Interviewer: The target is a Polymerase beta nucleotidyltransferase domain-containing protein from the Parcubacteria group, and the binder is a nanobody.
Target sequence: MLNLTEEQKTRLKVVAEKYSLKFVVAHGSYATGKEHKGSDLDIAVLGIKEIPFHKQLELHGDLANIFGDNEIRELDLKELNKTDALFRYLVVRDGVLLCGNNADYEEFKAYARRDFELSKDLFDLEELLVKKQNKLLHRAYA
Starting nanobody: QVQLVESGGGLVQAEGSLRLSCLVSGDAFSGAIMGWYRQAPGKQREFVARISSTGYPLYADSVRGRFTISKDNSKKTLYLQMGSLQPEDTAVYYCRLRFYDEYWGQGTQVTVSS

Predicted complex (target, then binder):
Amino acid sequence: MLNLTEEQKTRLKVVAEKYSLKFVVAHGSYATGKEHKGSDLDIAVLGIKEIPFHKQLELHGDLANIFGDNEIRELDLKELNKTDALFRYLVVRDGVLLCGNNADYEEFKAYARRDFELSKDLFDLEELLVKKQNKLLHRAYA
Amino acid sequence: QVQLVESGGGLVQAEGSLRLSCLVSGDAFSGAIMGWYRQAPGKQREFVARISSTGYPLYADSVRGRFTISKDNSKKTLYLQMGSLQPEDTAVYYCRLRFYDEYWGQGTQVTVSS
Repeated sequence: MLNLTEEQKTRLKVVAEKYSLKFVVAHGSYATGKEHKGSDLDIAVLGIKEIPFHKQLELHGDLANIFGDNEIRELDLKELNKTDALFRYLVVRDGVLLCGNNADYEEFKAYARRDFELSKDLFDLEELLVKKQNKLLHRAYA
Repeated sequence: QVQLVESGGGLVQAEGSLRLSCLVSGDAFSGAIMGWYRQAPGKQREFVARISSTGYPLYADSVRGRFTISKDNSKKTLYLQMGSLQPEDTAVYYCRLRFYDEYWGQGTQVTVSS
């Protein structure tokens, strides 16, 4: 389970302001308490605006200075503005808010859950149609 | 479904260079954490290098300055440029990809002769 020191919380707030982040969330095994030796520390952020790639590299470095990023425990960063529905759902399902406004995070969670439910229904239908089409093609050309 | 295929291994003299490639099939490449691990006979698999989903590199101390990790999104290929190779670098090198799940390639043998 991830626990931040007061120094880490303070430094994280400075980083969030520097990059205009609405919030910073831990997800994955460190958020659920199911981490083991070698588990990555997974951090997701939502910017007020999409964060350009070169700024994401700088942000990763600044977060690495706070949390560490090394061969024993790697740090991964994802910026949520351009992620798919499944990933956003997985983040909010297990996520622990590290920094930012709780109301903004609760709003994002509601959006992510609803967006995934809609996308899952469409994905399930598409998968069924692909399987049906593949069976027809197999019979026709086998 | 994600498959990883390593290539570029082989036999090389000490101080030589090799470039390993890992071709990724499937749709997970651009958003994934990708890296290289290696395993010498009788040893545990060890970390070599990783490029984060944002492109941030990380290297094991034993290879820093000699190896360079990179990726080409258009070719869906992860690279490891290995320079100043030593006999201690002899191992099977594995490509790793993590997105939703973790995937490993079959490995490619690198042998560095003295």
Everything said here about binding comes from a structure prediction model; none of it has been measured in a laboratory. Numbering each chain straight through, the first mutant carries R50A and S52N, both in CDR2. What happens?

Designer: The modelled interface deteriorates, so the starting design stays the parent. In the parent, the binder's R50 forms salt bridges with target D69 and E74 and hydrogen-bonds to the backbone of L75, while S52 only grazes H60 and D76. The mutant gets no reliable placement on the target. Alanine has no charge to offer those two acids, which probably hurts, though S52N changes at the same time and its share is unknown.

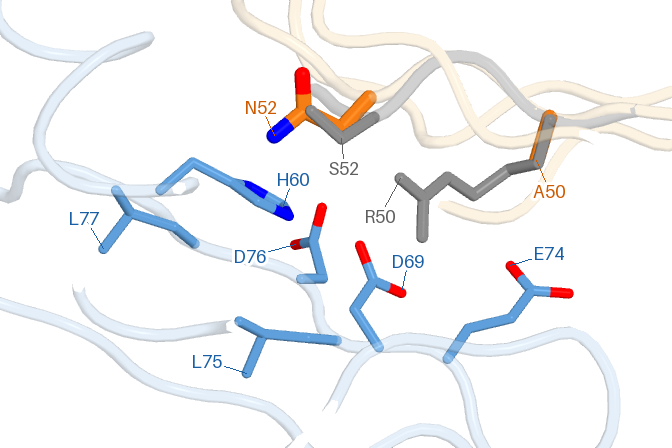
Close-up of R50A and S52N by target H60, D69, E74 and D76, laid onto the parent's pose, with the old side chains gray, the new ones orange and the target's residues blue. Here and below, any dashes link polar atoms that lie close in one sampled model; some don't hold up in repeat predictions, and the text doesn't count them.

Interviewer: The next mutant combines R50F and S53D in CDR2 with R98N in CDR3. How does it fare?

Designer: It deteriorates too, and the parent stands. Besides R50's contacts, the parent has S53 hydrogen-bonding with D76 and the backbone of L77, and R98 in salt bridges with D40 and D42. The model can't settle on a pose for the mutant. Two positive charges disappear and a negative one arrives beside an acidic surface, a likely reason for the trio's failure, but no single mutation can be blamed.

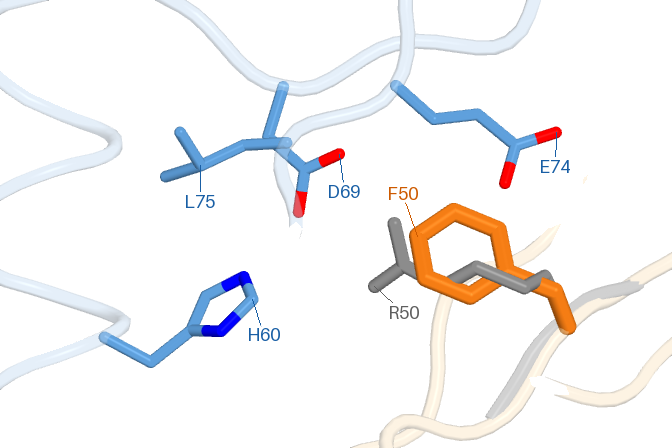
Close-up of R50F by target D69, E74 and L75, laid onto the parent's pose.

Interviewer: Now a single mutation in CDR2, L58V. Better or worse?

Designer: Worse: the modelled interface deteriorates, and L58 stays. In the parent it packs against target D69 and N70; in the mutant, no contact can be read with confidence. Both side chains are nonpolar and valine is only a little smaller, so the contacts don't really explain the result.

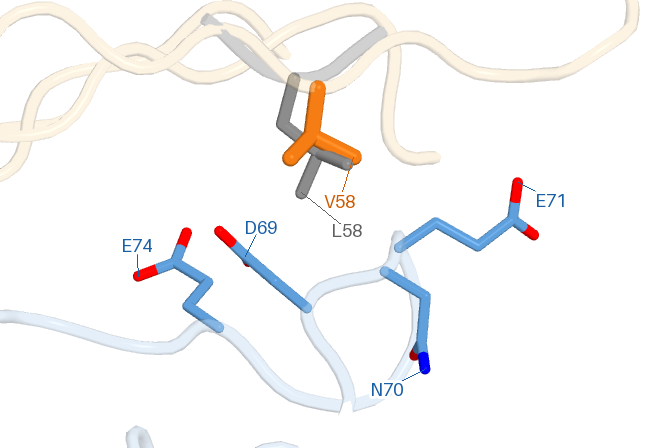
Close-up of L58V by target D69, N70, E71 and E74.

Interviewer: What about T54K in CDR2 together with R96P in CDR3?

Designer: The modelled interface deteriorates, and neither mutation is kept. T54 packs on target L77 in the parent, and R96 makes a salt bridge with D40. The mutant has no dependable pose. Proline can't replace the charge that R96 offers D40, which may be part of the trouble, but the pair was tried together, so T54K may matter just as much.

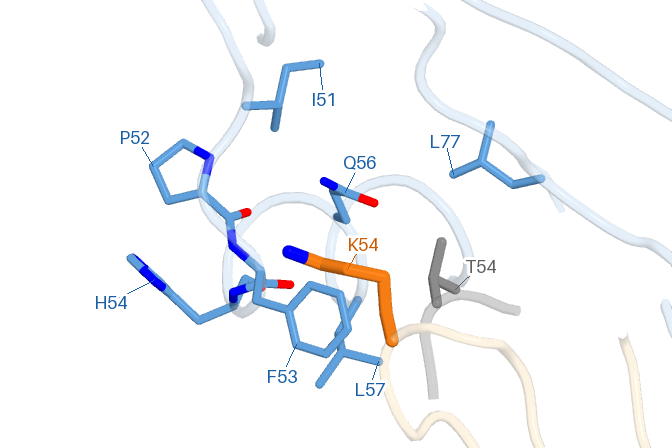
Close-up of T54K by target F53, Q56, L57 and L77, laid onto the parent's pose.

Interviewer: Then R98V, alone, in CDR3.

Designer: That deteriorates as well, and this time one mutation accounts for it. The parent's R98 packs on D40 and forms salt bridges with D40 and D42. With V98 the predicted placement becomes unreliable. The likely reason is charge: valine has none, so it cannot pair with either aspartate. The parent keeps R98.

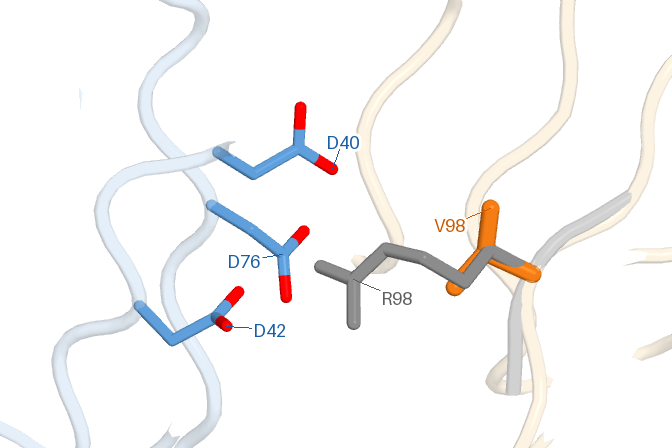
Close-up of R98V by target D40, D42 and D76, laid onto the parent's pose.

Interviewer: Two neighbours in CDR2 come next, S53H and T54S.

Designer: The modelled interface deteriorates, leaving the parent as it was. S53 there hydrogen-bonds with D76, through its backbone as well as its side chain, and reaches the backbone of L77; T54 packs on L77. None of this can be traced confidently in the mutant. Histidine is much bulkier than serine and may not fit in its place, but T54S could contribute too.

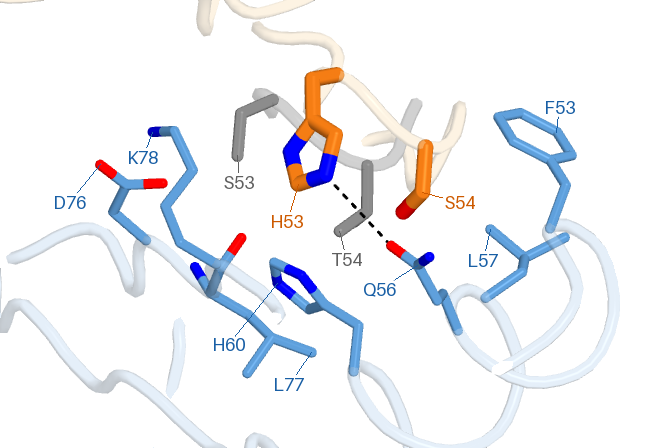
Close-up of S53H and T54S by target H60, D76, L77 and K78.

Interviewer: And G31D in CDR1 with Y56D and L58V in CDR2?

Designer: Again it deteriorates, and all three are dropped. In the parent, the backbone of G31 hydrogen-bonds to K78, Y56 packs on H60 and G61, and L58 packs on D69 and N70. The mutant yields no trustworthy pose. Aspartate lacks the aromatic ring that Y56 lays against the target, a plausible cost. Still, L58V already fails alone on this parent, so the other two can't be judged separately.

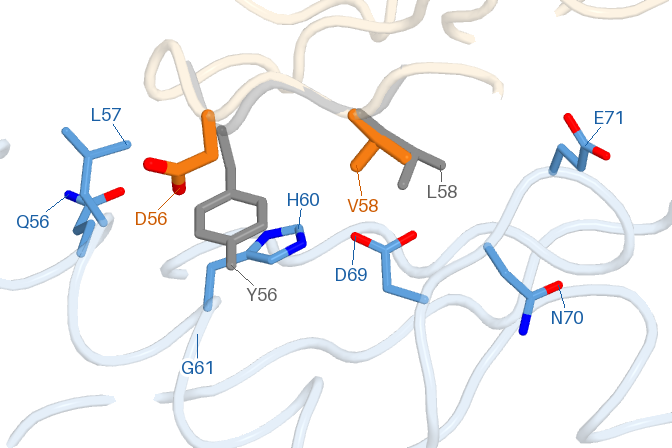
Close-up of Y56D and L58V by target H60, G61, D69 and N70, laid onto the parent's pose.

Interviewer: G31 changes again in the next mutant, this time to tryptophan: G31W with S53D.

Designer: The modelled interface deteriorates, and the parent holds. At stake are G31's backbone hydrogen bond to K78 and S53's hydrogen bonds with D76 and the backbone of L77. Neither set survives in a pose the model trusts. D53 would put a negative charge near the target's own D76, which probably repels it; whether the large W31 also does harm is left open.

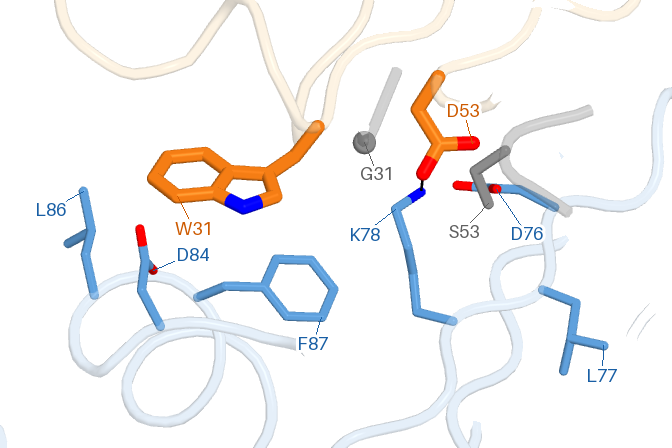
Close-up of G31W and S53D by target D76, L77, K78 and F87.

Interviewer: What do I33A in CDR1 and Y56H in CDR2 do?

Designer: Together they make the modelled interface deteriorate, so neither is carried forward. I33 packs on D76 in the parent, and Y56 on H60 and G61. The mutant's placement is too uncertain to show what replaces them. Both new side chains are smaller, so lost packing is a reasonable guess, without saying which position matters more.

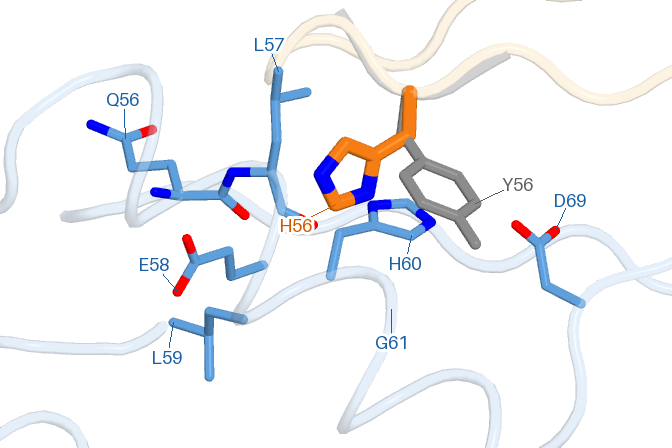
Close-up of Y56H by target L57, H60, G61 and D69, laid onto the parent's pose.

Interviewer: L58K in CDR2, paired with R98N in CDR3?

Designer: It deteriorates, and the parent is unchanged. L58 packs on D69 and N70, and R98 holds its salt bridges with D40 and D42. The model finds no convincing pose for the mutant. Asparagine is polar but uncharged, so it can't keep those salt bridges, and R98V alone has already failed on this parent. Adding a positive charge at 58 doesn't make up for it.

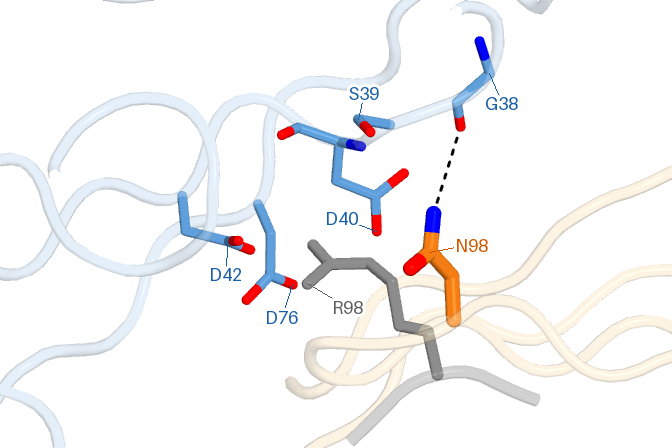
Close-up of R98N by target D40, D42 and D76.

Interviewer: P57I, a single mutation in CDR2?

Designer: Here the modelled interface improves, and P57I enters the parent. Oddly, residue 57 has no steady target contact before or after. The changes are next door: T54 gains packing and a hydrogen bond with H60, and Y56 packs on L57. Against that, R50 loses its hydrogen bond to the backbone of L75, and S53 loses two of its own, to D76 and the backbone of L77. With gains and losses on both sides, the contacts don't settle why it is better.

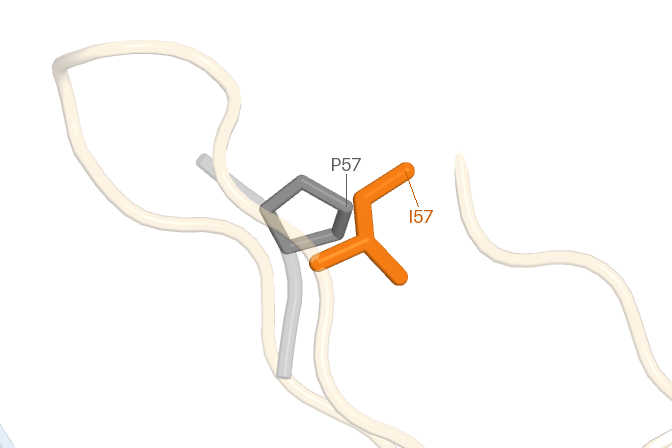
Close-up of P57I, with no target residue close enough to be drawn.

Interviewer: L58V returns, now on the parent that carries I57.

Designer: This time it improves, and V58 joins the parent. L58 packs only on N70 in this parent; V58 packs on both D69 and N70, and R50 gains a hydrogen bond to the backbone of N70. The same mutation fails on the starting design, and the only difference between the two parents is P57I. So the value of V58 appears to depend on its neighbour, though the contacts don't show how.

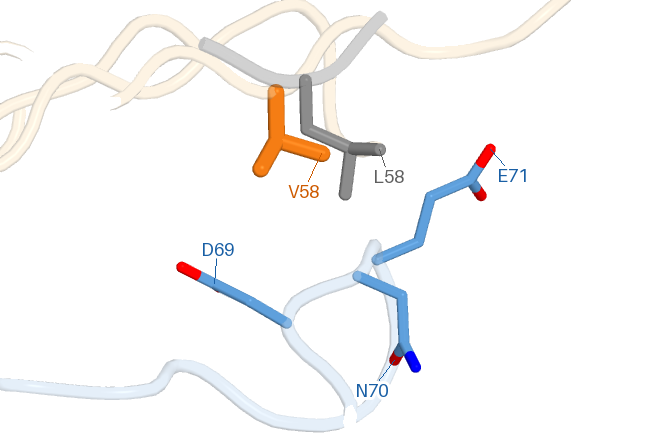
Close-up of L58V by target D69, N70 and E71.

Interviewer: Next, three at once: G31A in CDR1, with F99Y and Y100L in CDR3.

Designer: The modelled interface improves, and all three are kept. A31 preserves the backbone hydrogen bond to K78. In this parent, neither F99 nor Y100 has a steady target contact. Y99 now packs on K78 and F87 and hydrogen-bonds with D84, L100 packs on F87, and R98 adds a salt bridge with E74. Tyrosine's hydroxyl, absent from phenylalanine, probably allows the bond to D84. The three arrive together, so the credit is shared.

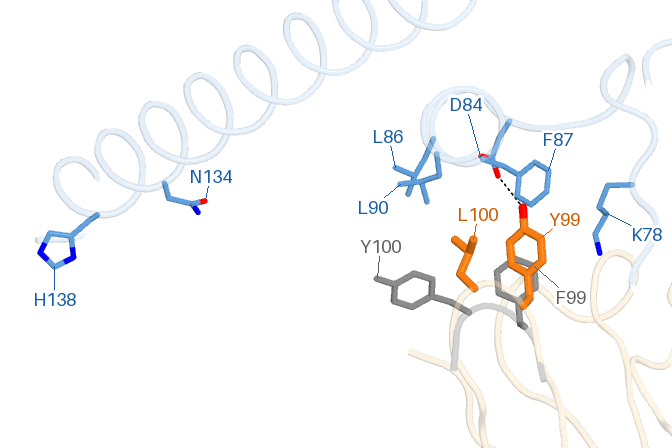
Close-up of F99Y and Y100L by target K78, D84, L86 and F87.

Interviewer: From there, R50K and V58R in CDR2, plus R98Y in CDR3?

Designer: The modelled interface deteriorates sharply, and the parent stays put. It loses a confident pose, and with it R50's salt bridges to D69 and E74, V58's packing on D69 and N70, and R98's salt bridges, which in this parent reach D40, D42, E74 and D76. K50 keeps its positive charge but Y98 doesn't, so residue 98 is a suspect. This mutant alone can't prove it.

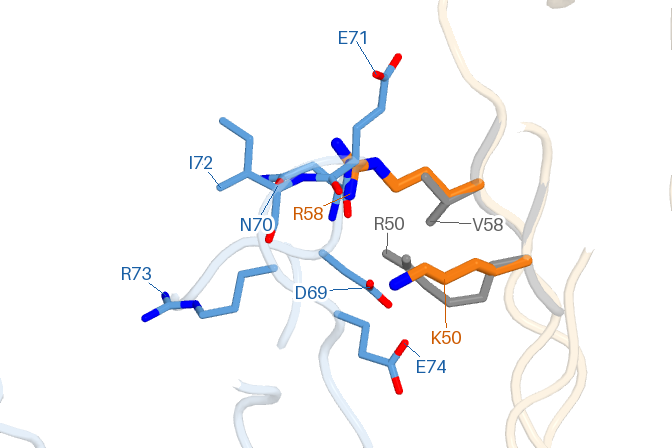
Close-up of R50K and V58R by target D69, N70, E71 and E74, laid onto the parent's pose.

Interviewer: Does R98Y behave differently by itself?

Designer: No, the modelled interface again deteriorates sharply, and R98 remains. Y98 merely grazes D40, D42 and D76, where the arginine has salt bridges, and neighbouring Y99 loses its packing on F87. Tyrosine carries no positive charge to answer these acids, the likeliest reason. So R98Y is enough for a large loss; what R50K and V58R add to it stays unknown.

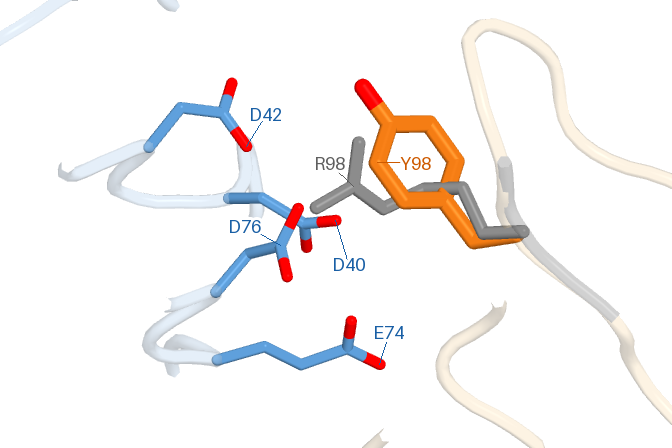
Close-up of R98Y by target D40, D42, E74 and D76.

Interviewer: And M34V in CDR1 with S52A in CDR2?

Designer: The modelled interface improves, and both mutations are adopted. The contacts offer no explanation: residue 34 has no steady target contact with either side chain, and residue 52 just grazes H60 before and after. Nor can the two be separated.

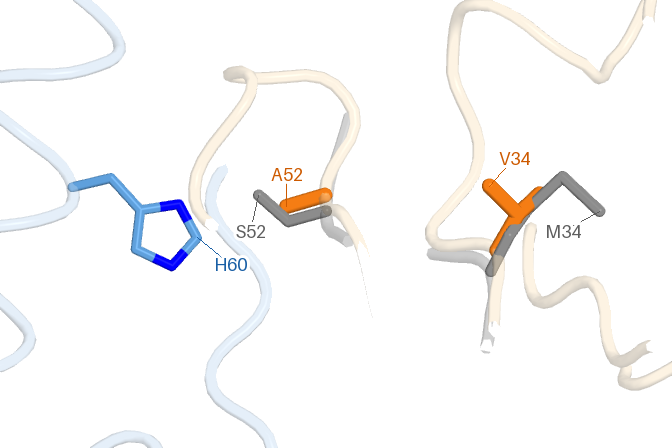
Close-up of M34V and S52A by target H60.

Interviewer: Which design is the best overall, then?

Designer: The last parent, carrying G31A, M34V, S52A, P57I, L58V, F99Y and Y100L. Its modelled interface is far better than the starting design's, and its pose is predicted with confidence.
Final nanobody: QVQLVESGGGLVQAEGSLRLSCLVSGDAFSAAIVGWYRQAPGKQREFVARIASTGYIVYADSVRGRFTISKDNSKKTLYLQMGSLQPEDTAVYYCRLRYLDEYWGQGTQVTVSS

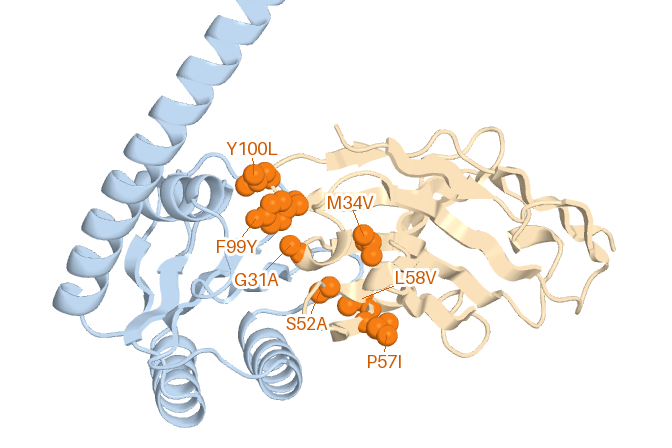
The whole final complex, with the target pale blue, the binder pale orange and the side chains that differ from the start as orange spheres.

Interviewer: What does this target want from a binder?

Designer: Above all, the predictions favor positive charge facing its acids. R98 is the clearest case: it pairs with D40, D42 and E74, and valine or tyrosine there fails even as a lone mutation. R50, facing D69 and E74, and R96, facing D40 and E74, look similar, but their replacements were only tried alongside other mutations.

A second area favors packing. Y99 and L100 cover F87, with Y99 also bonding to D84 and L100 reaching L86 and L90. Y56 and T54 sit around H60, and I33 lies against D76 and E74. Smaller or charged replacements at 54 and 56, and alanine at 33, all fail, though always in company.

Residue 31 seems to want a small side chain, since its backbone bonds to K78: alanine belongs to a successful trio, while aspartate and tryptophan appear only in failed combinations. At 58, valine is favored once I57 is present, but not before; lysine and arginine fail there, each beside a damaging change at 98.

What to avoid is uncharged side chains at 98 and, more tentatively, new acids near the target's own, as with S53D. It also pays to retest a failed mutation when its neighbours change, as L58V shows. And positions that never touch the target, such as 57, can still shift the prediction, for reasons the contacts don't reveal.